# Nanobody variants against the copper chaperone PCu(A)C

The target is the copper chaperone PCu(A)C from Gemmatimonadota.

Target sequence: MAFLLAVAALPLGAQAPAVTAVTAVTARDAFTFETPAGRKVTAVFAILENRGPAPRAVVGGATAVADTLELHEMKRGGGMMQMSPVPSIDIPAGGAVALRPGGLHLMLFGVRQPLVAGDTITVTLTLDDGTRLPIAAEVRKRQGMMR

Starting nanobody: EVQLVESGGGLVQPGGSLRLSCAASGRISDFNAMAWYRQAPGKGRELVAGIIFGGFTDYADSVKGRFTISRDNAKNTLYLQMNSLRPEDTAVYYCAAISSDNRRFDVSKPSSLDYWGQGTLVTVSS

Predicted starting complex, target first:
Amino acid sequence: MAFLLAVAALPLGAQAPAVTAVTAVTARDAFTFETPAGRKVTAVFAILENRGPAPRAVVGGATAVADTLELHEMKRGGGMMQMSPVPSIDIPAGGAVALRPGGLHLMLFGVRQPLVAGDTITVTLTLDDGTRLPIAAEVRKRQGMMR
Amino acid sequence: EVQLVESGGGLVQPGGSLRLSCAASGRISDFNAMAWYRQAPGKGRELVAGIIFGGFTDYADSVKGRFTISRDNAKNTLYLQMNSLRPEDTAVYYCAAISSDNRRFDVSKPSSLDYWGQGTLVTVSS
């Protein structure tokens, strides 16, 4: 009697109706800079907040507007400025992490179409628990730092 | 093709000031980083100041508080304001930049800089 008594096999699907993890991680103040003709690289910044009781981490991401999204860090210690990829970005339980110029950020490589100030792009982050976090980032004009 | 052209060097007395400019040509709008380097007679090139995308800056300890790196995006020009100049600041000063294609770099390592200008001489002497 194959009744799919194996029906129980479904518990794995039905039960985890995306609800097993209350989505406690959110993003705010997300932005990127416009890309002039020819530039295929830009960075995305945001504040990631975790209102949940467990720590989380960003472990990857993707976007329709670029070939690759990487997690990066700009280091400033010792009077040196270095950029390198990092495997993850931690978001402390009940806390936040800022993705800012000069620090942790998301790099987009292979931007497919020019990003124009005033537009919004979507970047989807993958957390360490498999959760997907879509982020709406405003495209802003790049301003020179005179100070 | 990217070209960087420095200007503003010259002879100045100790305690004086100079402003160096680096005009970029080609379609340079968003390098990942730009820097000023200098090379004193008989020495290797050393980092003076750097600026990364987003506008963050850093300086060699020997020039902190005296030198200011800045840029004007509308003019596609990098500047180095040098105040309280000392004889040990005498060097050829170079503008350099890191391509937007680089995924890993260290501004303090000359091998990370993709583009270099020809240099401008600064002499600090009484």
């Amino acid at each position: 009697m194959a009744f799919l008594l194996a029906v129980a096999a479904l518990p794995l699907g039905a039960q985890a109706p995306a609800v097993t993890a209350v989505t406690a991680v959110t993003a705010r103040d997300a932005f990127t800079f416009e890309t002039p003709a020819g530039r295929k690289v830009t960075a995305v910044f945001a504040i990631l907040e975790n209102r949940g009781p467990a720590p989380r981490a960003v472990v990857g991401g993707a976007t329709a507007v670029a070939d690759t999204l990487e997690l990066h860090e700009m280091k400033r210690g010792g009077g040196m400025m270095q950029m390198s990829p990092v495997p993850s970005i931690d978001i402390p339980a009940g806390g936040a992490v800022a993705l800012r110029p000069g620090g942790l950020h998301l790099m987009l490589f292979g931007v497919r179409q020019p990003l124009v100030a005033g537009d919004t792009i979507t970047v989807t982050l993958t957390l360490d628990d498999g959760t997907r976090l879509p982020i709406a980032a405003e495209v802003r004009k790049r301003q020179g730092m005179m100070r | 093709e990217v070209q960087l052209v420095e200007s503003g060097g010259g002879l100045v007395q100790p305690g004086g000031s100079l402003r160096l400019s680096c005009a970029a040509s080609g379609r340079i709008s968003d390098f990942n980083a730009m820097a000023w380097y200098r090379q004193a007679p008989g020495k290797g090139r050393e980092l003076v100041a750097g600026i990364i995308f987003g506008g963050f800056t850093d300086y060699a300890d020997s020039v902190k508080g005296r030198f200011t790196i800045s840029r004007d995006n509308a003019k596609n020009t990098l500047y180095l304001q040098m105040n309280s100049l000392r004889p040990e600041d005498t060097a050829v000063y170079y503008c350099a930049a890191i391509s937007s294609d680089n995924r890993r770099f260290d501004v303090s390592k000359p091998s990370s800089l993709d583009y270099w200008g020809q240099g401008t001489l600064v002499t600090v002497s009484s």

All structures and outcomes described here are computed predictions, plausible but untested by experiment.

## CDR1 and the target's arginines

It seems from the model that the Asn32Asp/Ala33Val variant binds more strongly than the starting design. In CDR1, Asn32 hydrogen-bonds to target Arg39, whereas Asp32 forms salt bridges with target Arg39 and Arg142. Position 33 makes no steady contact as either residue, so charge pairing is the likelier cause, although neither mutation is tested alone. This variant becomes the current lead.

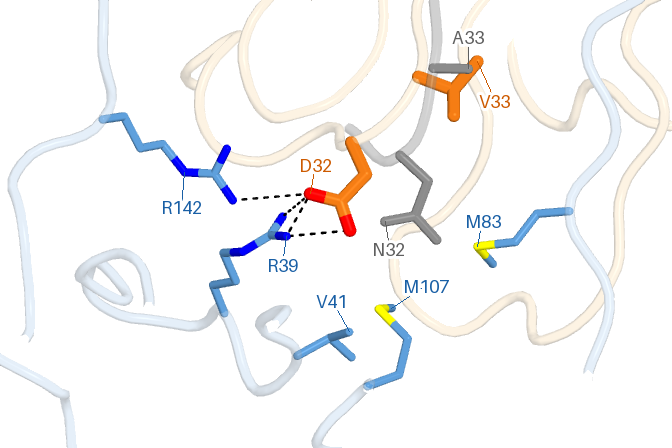
Asn32Asp and Ala33Val near target Arg39 and Arg142, with old side chains gray, new ones orange and target residues blue. The close-ups each come from a single predicted structure, whose polar contacts are dashed; only those that persist from model to model count as bonds in the text.

## CDR3 and the target's strands

The CDR3 variant Arg103Pro/Val107Thr is expected to bind on par with the current lead and is not kept. Pro103 gives up arginine's salt bridge to target Glu70 and rests against target His72, Met107 and Phe109. Thr107 retains valine's backbone pairing with target Met81 and adds a hydrogen bond there. The pose shifts, and binder Asp58 bonds to the backbone of target Gly78 and Gly79. These gains may offset the lost bridge.

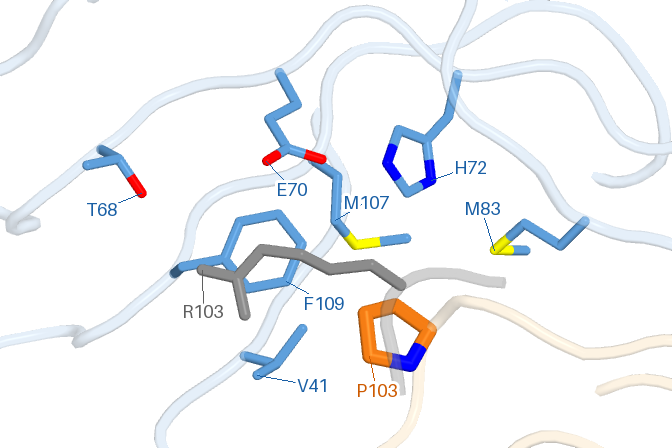
Arg103Pro beside target Glu70, His72, Met107 and Phe109.

Our model suggests that Ser100Gly with Arg103Tyr hinders recognition of the target. Binder Ser100 only grazes the surface, and glycine has no steady contact. Tyr103 trades the salt bridge to target Glu70 for a hydrogen bond to target Arg39 and hydrophobic packing, which may be a poor exchange.

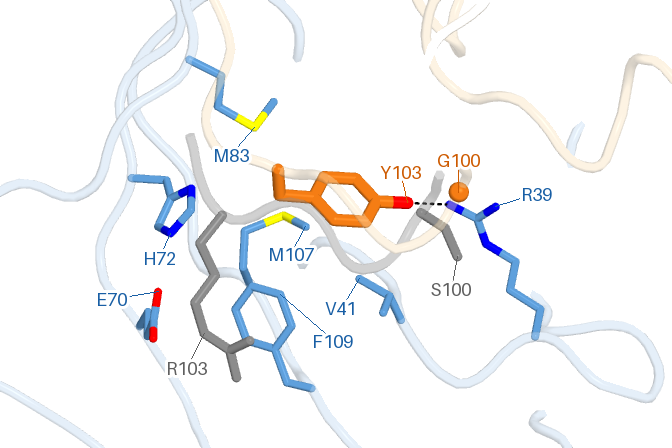
Ser100Gly and Arg103Tyr near target Arg39, Val41, Glu70 and Phe109.

## CDR2 and the surface around target Arg76

Gly55Ile with Phe56Glu, in CDR2, is predicted to be neutral for binding and is not carried forward. Position 55 stays peripheral. Glu56 loses the ring's packing against target Met74 and Met81 but forms a salt bridge with target Arg76, so charge pairing may compensate for hydrophobic contact.

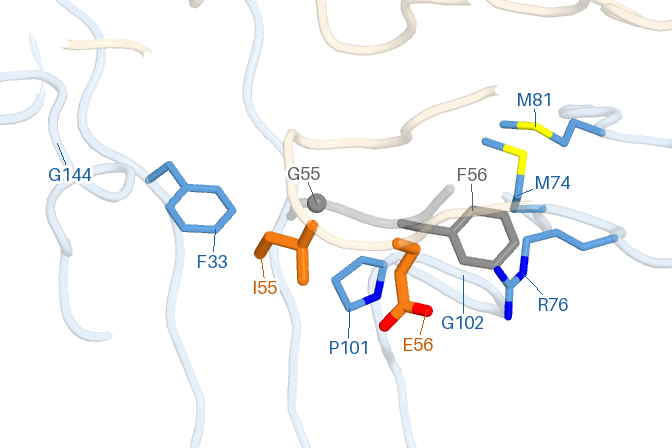
Gly55Ile and Phe56Glu near target Phe33, Arg76 and Pro101.

Asp58Ser, when placed in the current lead, shifts predicted binding unfavorably. This CDR2 aspartate touches target Gly79 and Met81 and hydrogen-bonds to the backbone of target Met80. Serine still touches Met81 and bonds to the Gly79 backbone instead. With such similar contacts, the loss of negative charge near target Arg76 is a possible cause.

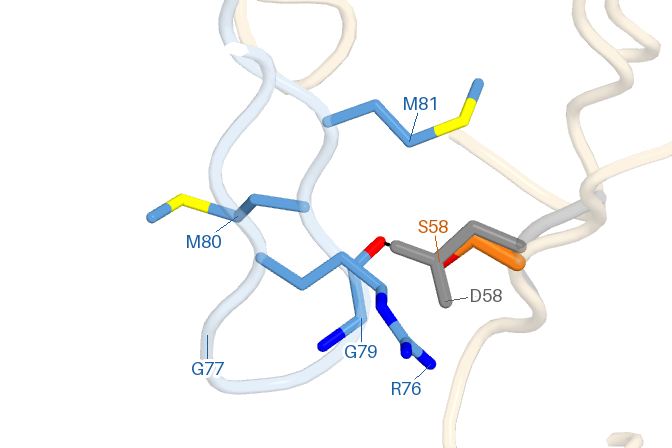
Asp58Ser beside target Arg76, Gly79, Met80 and Met81.

The Thr57Leu/Asp58Val variant seems, as modelled, to bind less strongly than the current lead. Leu57 reaches target Gly144, where threonine has no steady partner. Val58 stays against target Met81 but has neither a charge nor a side chain able to hydrogen-bond. This fits the preceding step, though Leu57 may also contribute.

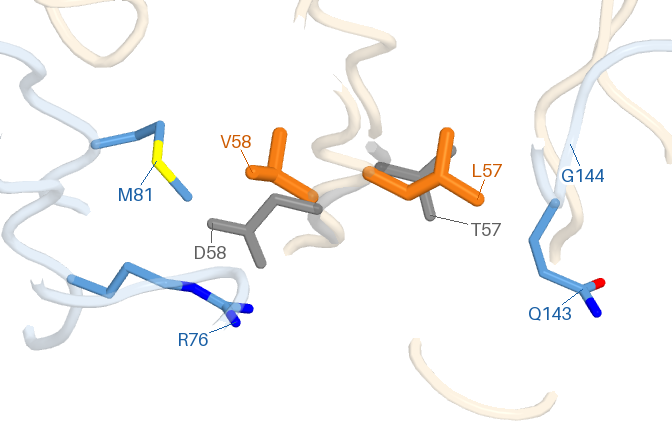
Thr57Leu and Asp58Val near target Arg76, Met81 and Gly144, with the old binder laid onto the new pose.

The Phe56Tyr variant is expected to match the current lead in binding and is set aside. The ring remains against target Arg76, Met81 and Gly102, gaining a hydrogen bond to that arginine while losing contact with target Met74. The added hydroxyl apparently brings no net benefit.

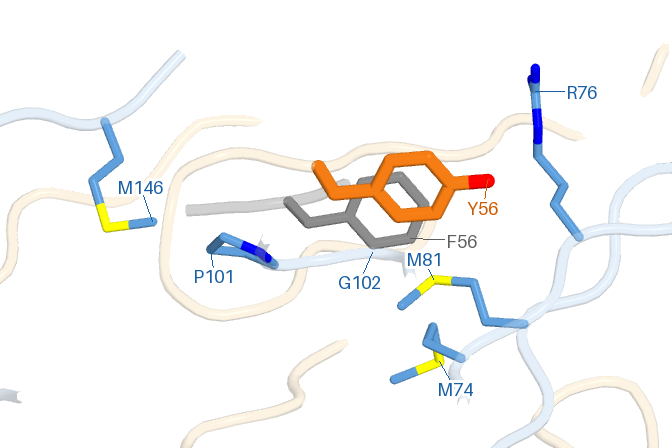
Phe56Tyr among target Met74, Arg76, Met81 and Gly102.

Our model suggests that Thr57Asp enhances recognition of the target. Unlike threonine, Asp57 lies against target Arg147 and makes a backbone hydrogen bond to target Arg76. A carboxylate plausibly suits these basic surroundings. Elsewhere, binder Ser100 gains a hydrogen bond to target Arg39. The mutation joins the current lead, in which binder Asp58 now forms a salt bridge with target Arg76.

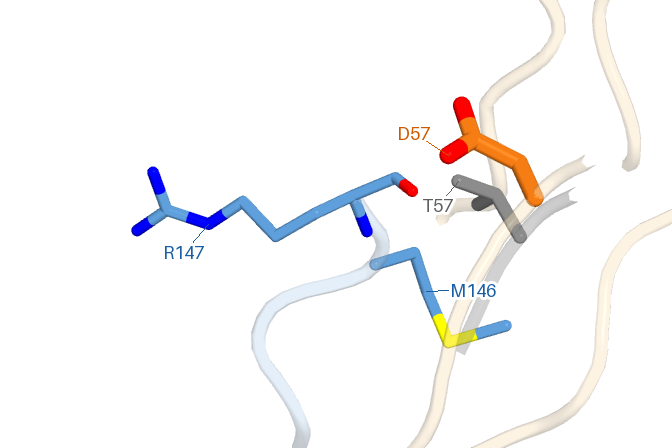
Thr57Asp beside target Met146 and Arg147.

## Charged positions across the CDRs

Arg103Tyr on its own is predicted to be highly unfavorable for binding. Tyrosine lies against target Val41, Met83, Met107 and Phe109 but cannot replace arginine's salt bridge to target Glu70. Binder Asp58 also loses its bridge to target Arg76. Hydrophobic contact apparently does not repay these losses.

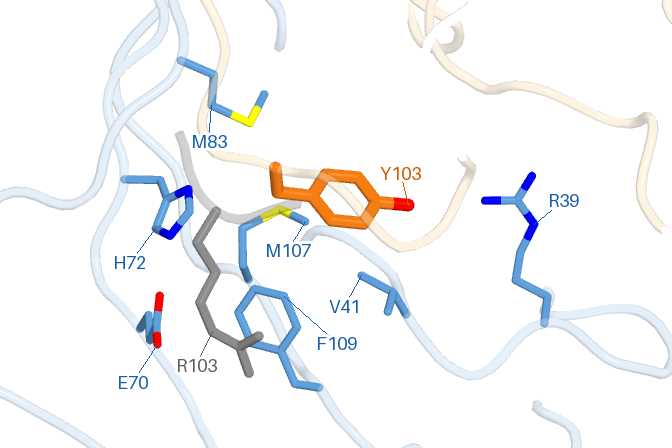
Arg103Tyr among target Val41, Glu70, Met83 and Phe109.

Placing Asp58Ile and Phe105Val in the current lead sharply weakens predicted binding. Isoleucine removes the charge that pairs with target Arg76, and valine removes the CDR3 ring that covers target Met74 and Met83. The variant cannot be placed reliably on the target, so its contacts and each mutation's share are unknown.

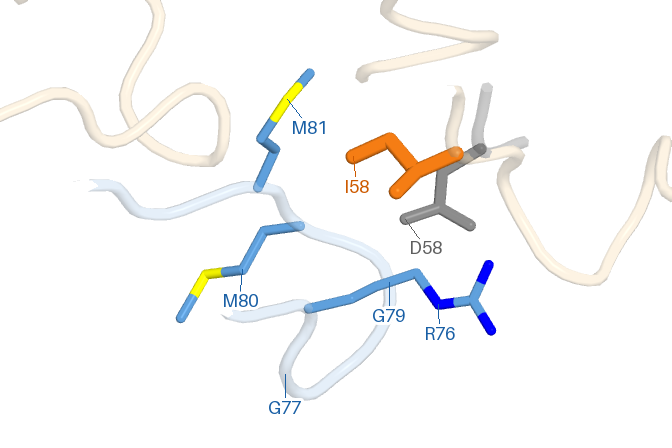
Asp58Ile near target Arg76, Gly79 and Met81.

The Arg103Met variant appears in the model to bind far less strongly than the current lead. Methionine is long and flexible like arginine and reaches target Met83, Met107 and Phe109, but it is uncharged. The bridge to target Glu70 disappears, as do those made by binder Asp30 and Asp58, suggesting that length alone is insufficient.

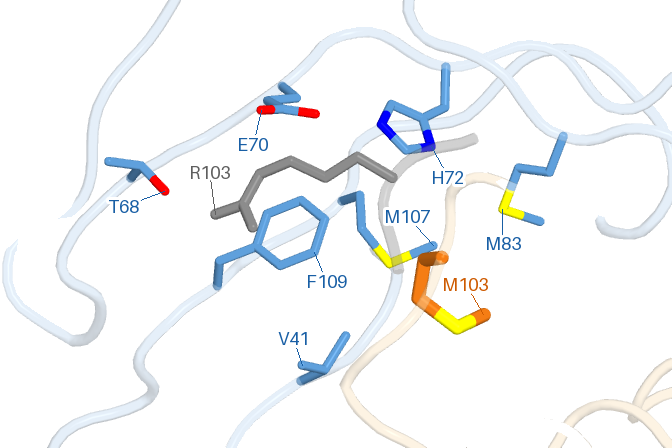
Arg103Met among target Glu70, Met83, Met107 and Phe109.

The Asp58Asn/Arg103Tyr variant is expected to show much weaker binding than the current lead. Asn58 hydrogen-bonds to the backbone of target Gly77 and Met80, while Tyr103 rests only on target Phe109. Both positions lose their salt bridges. Because Arg103Tyr is already costly alone, the effect of asparagine is unresolved.

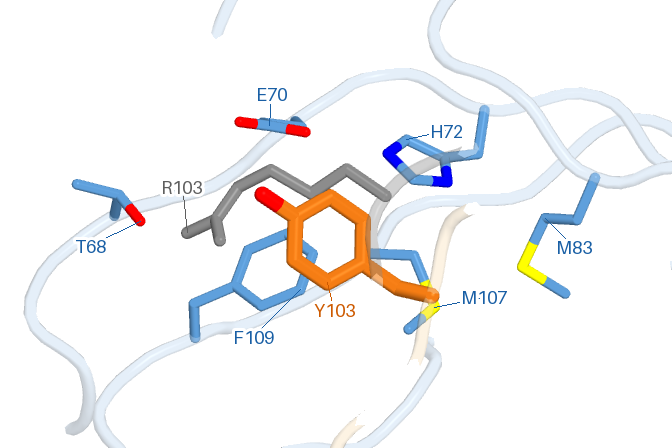
Arg103Tyr beside target Glu70, His72 and Phe109.

Our model suggests that Asp57Glu with Asp106Phe greatly hinders recognition. Glu57 gains a salt bridge to target Arg147, but in CDR3, Phe106 loses aspartate's hydrogen bond to target Gln82 and merely brushes target Met83. The pose shifts, and binder Asp30 and Asp32 lose bridges to target Arg39 and Arg142, respectively. Either mutation could be responsible.

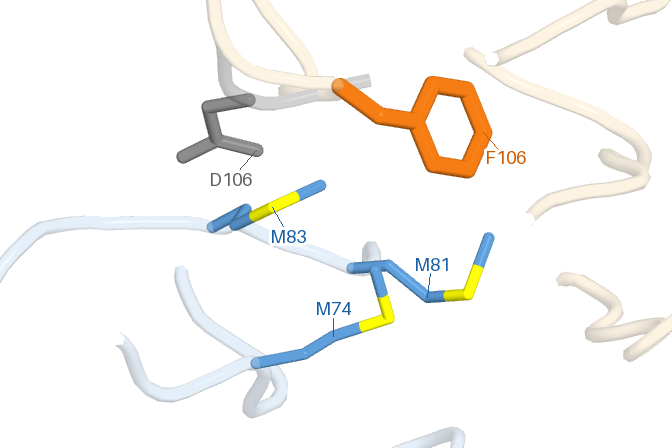
Asp106Phe near target Met74, Met81 and Met83, with the old binder laid onto the new pose.

Asp30Glu in CDR1 with Arg104Ile in CDR3 is computed to be strongly unfavorable for binding. Glu30 keeps a backbone hydrogen bond to target Arg39 but loses the salt bridge there and the bond to target Arg142. Ile104 touches target Pro85 but no longer target Ser84. The longer acid may fit poorly, although this step does not isolate it.

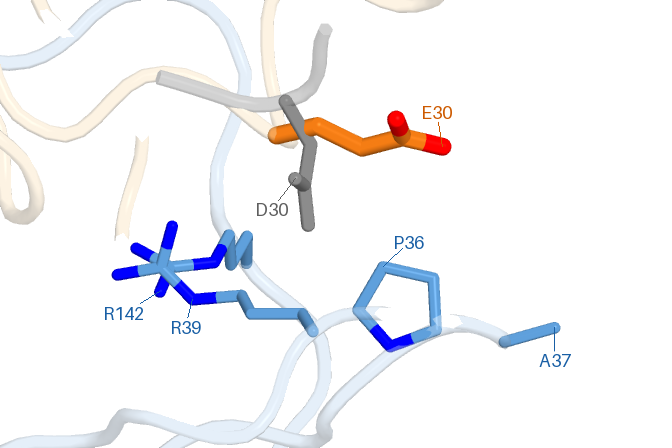
Asp30Glu beside target Arg39 and Arg142.

## CDR2 and the surface around target Pro101

Gly54Tyr, when placed in the current lead, shifts predicted binding favorably and is kept. Glycine scarcely reaches the target, whereas tyrosine settles against target Phe33, Ala43, Phe45 and Pro101. Neighboring binder Phe53 repacks against target Arg39 and Thr42. Covering the hydrophobic patch probably outweighs the lost bridge between binder Asp32 and target Arg142.

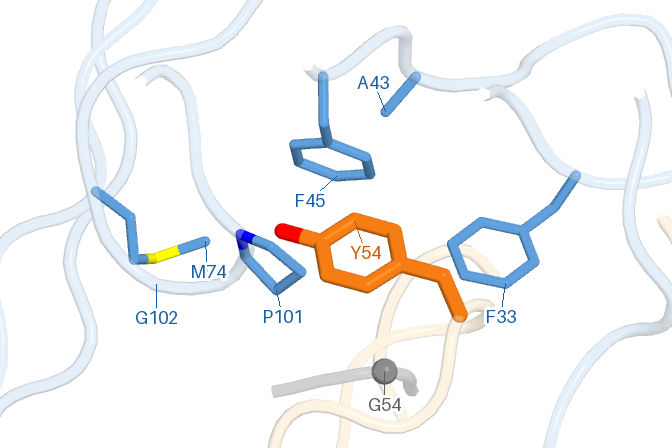
Gly54Tyr among target Phe33, Ala43, Phe45 and Pro101.

## The whole interface

The best design carries Asn32Asp, Ala33Val, Gly54Tyr and Thr57Asp and is predicted to bind far better than the start, with a confidently modelled interface.

Final nanobody: EVQLVESGGGLVQPGGSLRLSCAASGRISDFDVMAWYRQAPGKGRELVAGIIFYGFDDYADSVKGRFTISRDNAKNTLYLQMNSLRPEDTAVYYCAAISSDNRRFDVSKPSSLDYWGQGTLVTVSS

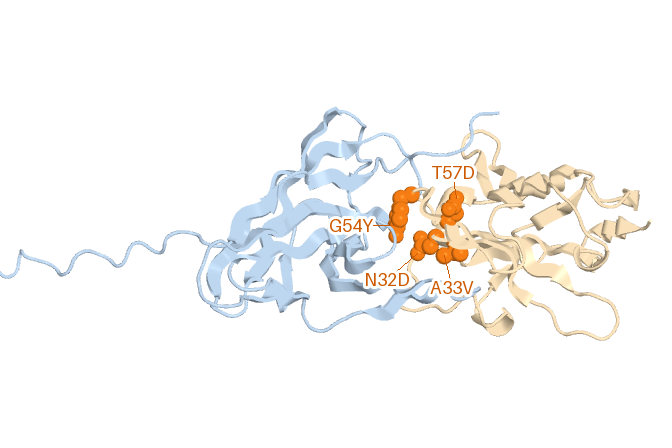
The final complex, with the target pale blue, the binder pale orange and side chains that differ from the start as orange spheres.

The predictions favor aspartates at binder positions 32, 57 and 58, near the target's arginines. They also favor an aromatic ring at 54 over target Phe33 and Phe45, and arginine at 103 opposite target Glu70. Binder Ile52, Phe105 and Val107 cover the target's Met74, Met81 and Met83, with Phe105 and Val107 also pairing with the target backbone, though none is tested alone. Binder position 56 is more permissive, accepting tyrosine or, alongside Ile55, glutamate.

The predictions disfavor removing the charge at binder position 58 or placing tyrosine or methionine at 103. Proline there breaks even, but is seen only with Thr107 and a shifted pose. Paired changes involving binder Asp30, Arg104, Phe105 or Asp106 also fare poorly, so these residues are best retained.